# Nanobody variants against a SWIM-type domain-containing protein

The target was a SWIM-type domain-containing protein from Pentapetalae.

Target sequence: MSATSLVAETVWKSVESTRSVTQHQLSILHFLYGKNFERATKIVDQRGVKRISADPSGRYIFQVVGESRTKEDYYCFAENYCACYSFFYDIVNRREQLCCKHQLAARLAASLEACVEVKVTDEQLAQLLSKL

Starting nanobody, numbered sequentially along the chain: EVQLVESGGGLVQPGGSLTLSCAASGSTSGIWLMAWYRQAPGKKRELVAGILRALLTFYMDSVKGRFTISRDNAKNSVYLQMNSLRAEDTAVYYCAANEDGGLGSGDGYDYWGQGTLVTVSS

Computed backbone of the complex, before any changes:
């Protein structure tokens, strides 16, 4: 685990546990994630992150609105995976970024309790996942 | 080319309340962070509260629970609701703003207002 990843995770754990952020913590997140952090805050502010939770399992996935002209939705399975081009290209292939903007938006919205909450059945979630 | 204009300062008794307003005009579409700072006589200017977009807020410890920052993006305005005021809250209050990419402290903000005086006295 890199020192950069450890610093990022330390800040996230603090924000998640307190449901608040200091100016210093904001500066760290912005330094680490750059433009992707700026873009993530915009997505969250516009209510663009849905948490789709299934009953009775309690499993969930995040649906994050796209910023492209098509505005296609992106799906994130928590902090460590996103089915988007930037996740594969920049994070997996090039290792140039810690996190894509969709993952950042999902994590930020969850930590601030700013998600649009959507309840579905486990069968409905399975149908959604089969199309990914 | 953003101008910030504060209003709402004045004289108030201890325990009282006051609402400060900051109106932003000009090219405001790039403004992502707005904050209130204050400076008491003989003291360094200090952060009071900030708001990123209209959602993420942060406060100095001594004002948590007493002050609330909020933002109206339609009016390009930020507000500071100050309750349970104390003598040590007496200061000139300044509105500050940063465009995307800026999270400076102290003098690191892109734009500043001229300040509004708040006096808390019996």

All structures and outcomes here were computed, not measured in an assay.

## 1. R53S/Y109S

The main point about R53S/Y109S was that it greatly weakened the predicted interaction relative to the starting design. Binder R53, in CDR2, had hydrogen-bonded to target T41 and the E38 backbone while lying against K42 and D45; binder Y109, in CDR3, had only grazed target Q23. The variant could not be placed reliably. Serine was probably too short to replace arginine, although neither change was isolated.

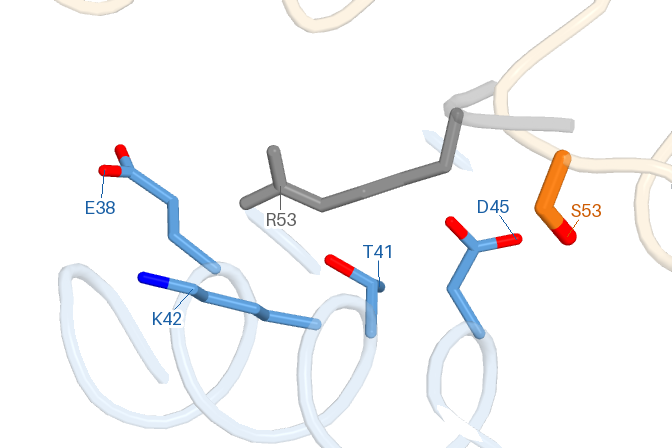
R53S laid onto the earlier pose, with the old side chain gray, the new one orange and target E38, T41, K42 and D45 blue. These views use one predicted model apiece and draw its polar contacts as dashes; only those that persist from model to model count as bonds in the text.

## 2. R53M/L56Y

The predicted effect of R53M/L56Y was much weaker binding than the incumbent's, with no dependable binding geometry. Methionine lacked the hydrogen-bond donors of binder R53. Tyrosine may also have been too bulky where binder L56, in CDR2, had met target V21 and L112.

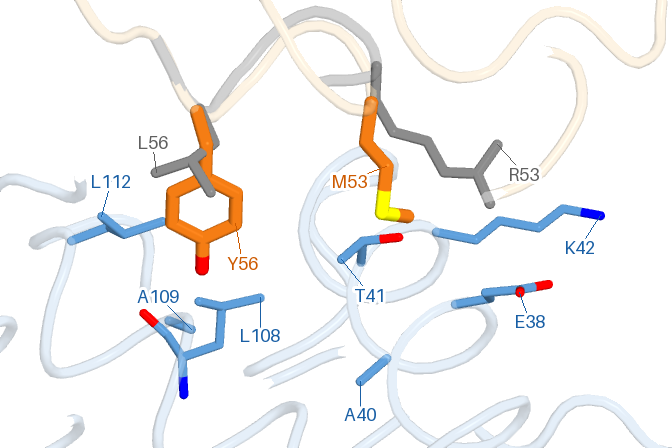
R53M/L56Y laid onto the earlier pose, with target residues including E38, T41, K42 and L112.

## 3. R53S/L56A

For R53S/L56A, computed binding fell far below the incumbent's. Both changes shortened binder side chains, plausibly sacrificing hydrogen bonds at target E38 and T41 and hydrophobic contact with V21 and L112. No trustworthy pose emerged to confirm this.

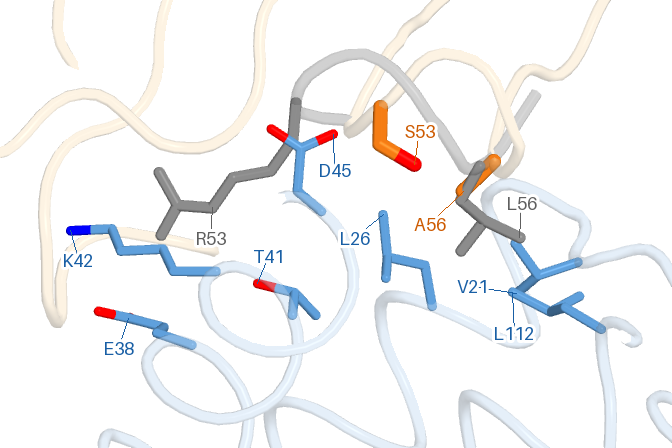
R53S/L56A with target V21, L26, E38, T41, K42, D45 and L112.

## 4. L55Q/Y109W

L55Q/Y109W in the binder was expected to lower affinity sharply. Binder L55, in CDR2, had rested against hydrophobic target V44 and L112, a surface probably less suited to polar glutamine. The variant's placement was uncertain, and the larger tryptophan near target Q23 could also have contributed.

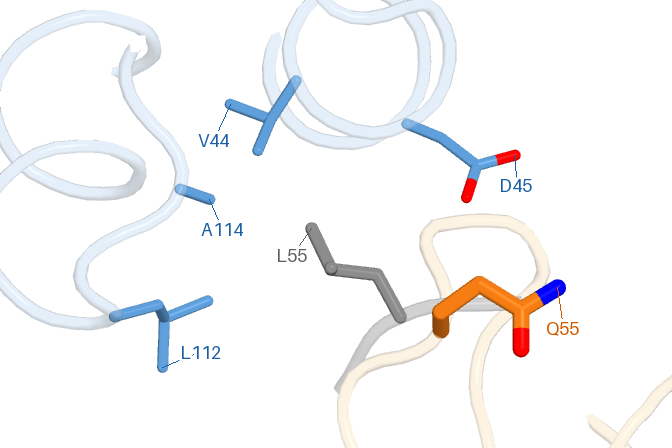
L55Q laid onto the earlier pose, with target V44, D45, L112 and A114.

## 5. L56I

The central result for L56I was a stronger predicted interaction, and this variant became the incumbent. Binder residue 56 kept its contact with target L112 and exchanged V21 for L26 and T41. Binder L55 gained packing and a backbone hydrogen bond with target D45 but left V44, while binder W32 and R53 lost packing against target F37 and T41, respectively. Isoleucine, branched nearer the backbone, may have seated CDR2 better while keeping the position hydrophobic.

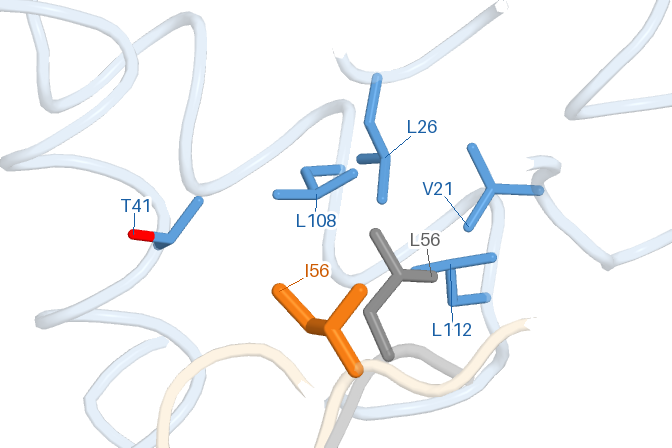
L56I with target V21, L26, T41, L108 and L112.

## 6. W32N/L55E

The modelled effect of W32N/L55E was much weaker binding, in a different pose. Binder W32, in CDR1, had covered target H30 and E38, whereas asparagine only brushed T10. Binder L55 had contacted target D45 and R47, whereas glutamate found no stable partner. Loss of the aromatic surface and repulsion from D45 were both plausible causes.

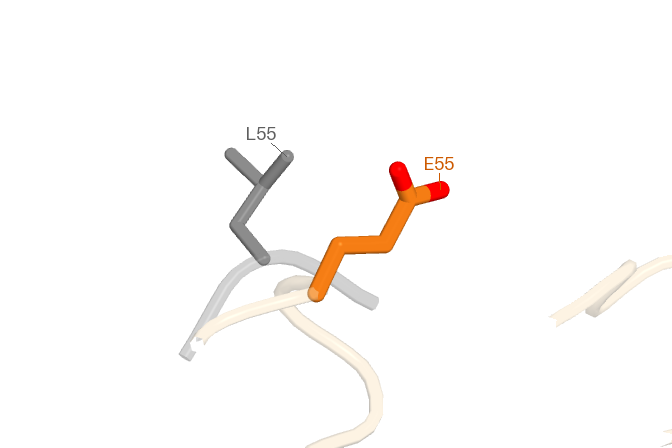
L55E with the old binder laid onto the new pose and no target residue close enough to draw.

## 7. F58K

For F58K, predicted binding dropped steeply relative to the incumbent, and the complex could not be modelled with confidence. Binder F58, in CDR2, had lain against target T22, Q23 and L26. A flexible, charged lysine was probably a poor substitute for a flat, nonpolar ring on this patch.

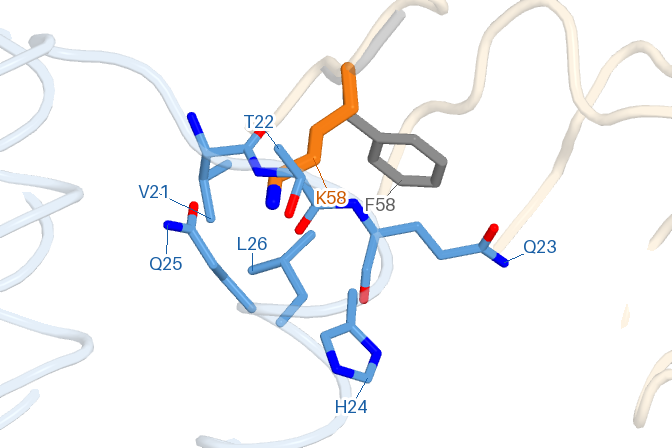
F58K laid onto the earlier pose, with target residues V21 through L26.

## 8. G104P/Y109R

G104P/Y109R in the binder's CDR3 was expected to lower affinity. In the incumbent, both the G104 backbone and Y109 had hydrogen-bonded to target Q23. Proline instead lay against target L26, and arginine made no lasting contact. Losing these bonds may have outweighed the new packing, though the changes were not separated.

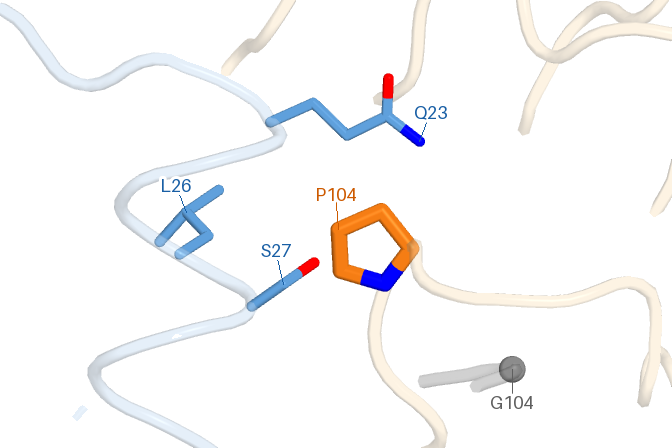
G104P with target Q23, L26 and S27, the old binder laid onto the new pose.

## 9. F58Y

The finding for F58Y was that it weakened the predicted interaction. Binder Y58 retained the contacts with target T22, Q23 and L26 and added V21, so the contacts did not explain the decline. One possibility was a cost for partly burying the added hydroxyl.

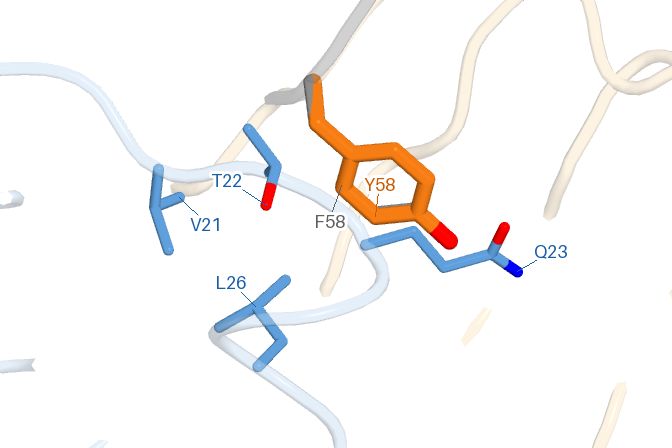
F58Y with target V21, T22, Q23 and L26.

## 10. D100Q/G101V

With D100Q/G101V, binding was predicted to be about as strong as before, and the incumbent stayed. In the binder's CDR3, Q100 brushed target H30 and E38 where aspartate had made no persistent contact, while V101 lost glycine's light touch on the same residues. Binder R53 regained packing against target T41. Both changed positions appeared tolerant in this background.

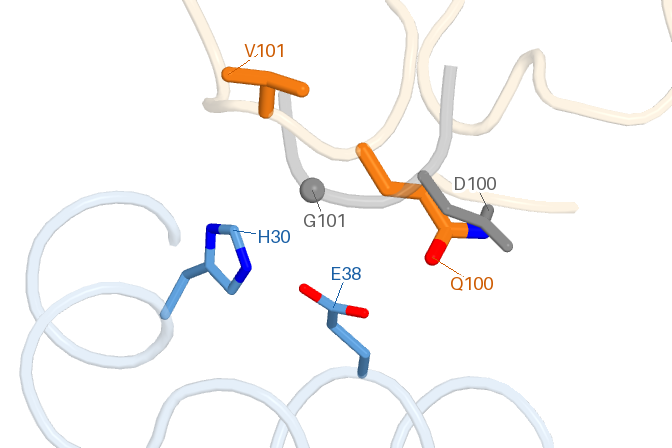
D100Q/G101V with target H30 and E38.

## 11. R53S/F58I

For R53S/F58I, computed binding was far weaker than the incumbent's, and no reliable pose was found. The changes removed both the binder arginine that bonded to target T41 and the ring that lay against T22, Q23 and L26. Isoleucine preserved hydrophobicity but not shape, although its share of the loss was unknown.

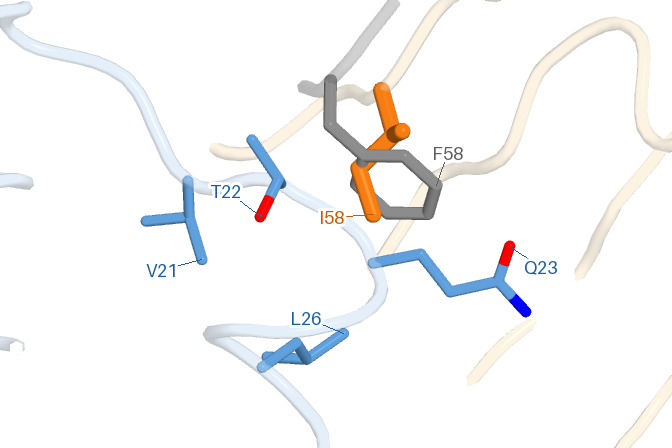
F58I with target V21, T22, Q23 and L26.

## 12. L52H/T57Y

L52H/T57Y in the binder's CDR2 was expected to reduce affinity greatly, and it left the binding geometry unresolved. Binder L52 had sat against target L26 and T41, while T57 had only skimmed V21. A polar histidine at the packed position seemed the likelier cause, but tyrosine's bulk could not be excluded.

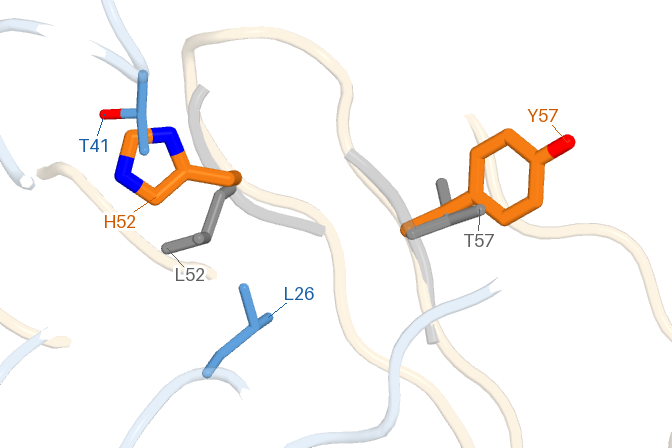
L52H/T57Y laid onto the earlier pose, with target L26 and T41.

## 13. T57F/L103R

The main point about T57F/L103R was that it strengthened the predicted interaction, and both changes were carried forward. Binder residue 57 still only grazed target V21. In CDR3, R103 gave up leucine's backbone hydrogen bond to target Q23 and its packing against L26 and H30.

The pose shifted: binder R53, L55 and I56 gained packing against target T41, V44 and V21, respectively, while L55 lost its bond to D45 and I56 left L26 and T41. These exchanges did not clearly explain the gain.

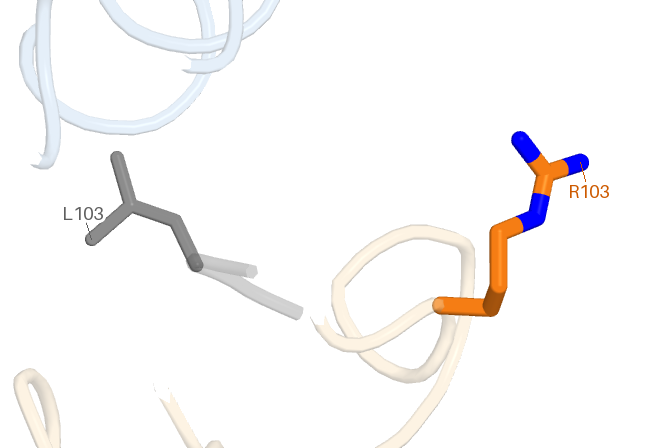
L103R with the old binder laid onto the new pose and no target residue near enough to show.

## 14. F57T/S105A

The predicted effect of F57T/S105A was stronger binding, making this variant, with the original T57 restored, the incumbent. Binder residues 57 and 105 lost their marginal contacts with target V21 and H30, respectively. Binder L55 recovered its backbone bond to target D45, I56 moved from target V21 to A114, and F58 reached V21, while binder framework residue L47 left target Q23. The benefit was probably indirect and could not be assigned to either change alone.

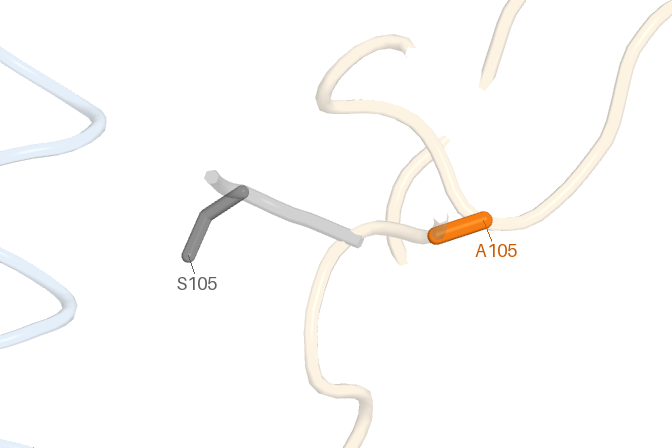
S105A with the old binder laid onto the new pose and no target residue within drawing range.

## 15. L55K/E99K

For L55K/E99K, modelled binding fell far below that of the incumbent, which was retained. Binder L55 had contacted target V44, D45 and R47, and E99, in CDR3, had grazed E38; neither lysine held a contact. Binder I56 and Y109 also lost packing against target A114 and Q23. New contacts from binder Y37 and L47 to target Q23, and from A105 to target L26, did not compensate. Losing the leucine's nonpolar packing was the likelier cause.

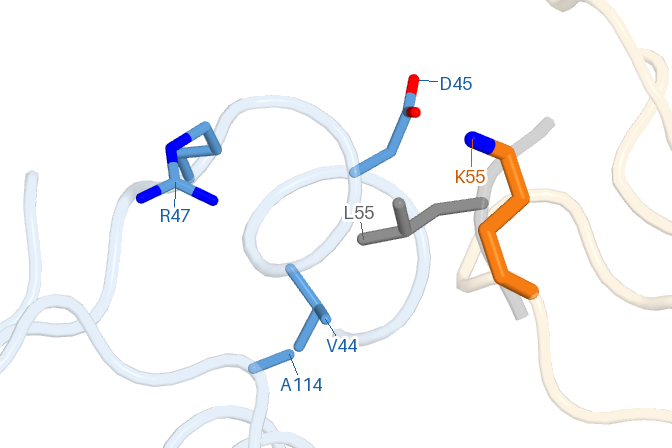
L55K with target V44, D45, R47 and A114.

## Final design and target preferences

The best design was variant 14, which carried L56I/L103R/S105A and was predicted to bind far better than the start, with a confidently modelled interface.

Final sequence: EVQLVESGGGLVQPGGSLTLSCAASGSTSGIWLMAWYRQAPGKKRELVAGILRALITFYMDSVKGRFTISRDNAKNSVYLQMNSLRAEDTAVYYCAANEDGGRGAGDGYDYWGQGTLVTVSS

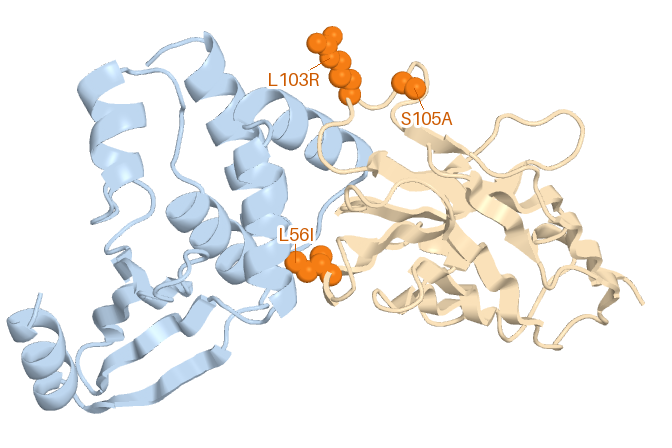
The final complex, with the target pale blue, the binder pale orange and side chains differing from the start as orange spheres.

The predictions favored an interface carried by the binder's CDR2. The clearest evidence came from single changes: isoleucine outperformed leucine at 56, finally lying against target V44, L112 and A114, and phenylalanine outperformed tyrosine and lysine at 58, against target V21, Q23 and L26.

Paired changes supported, less directly, binder leucines at 52, against target L26 and T41, and at 55, against V44, D45 and R47. They also supported binder R53, for hydrogen bonds to target T41 and the E38 backbone, and a large aromatic at binder 32, over target H30, F37 and E38. The backbones of binder A54 and L55 bonded to target D45.

CDR3 appeared more permissive, accepting R103 and A105, although G104P/Y109R was disfavored. The changes to avoid, according to the predictions, were chiefly replacing binder R53 and placing polar or charged side chains at binder positions 32, 52, 55 or 58.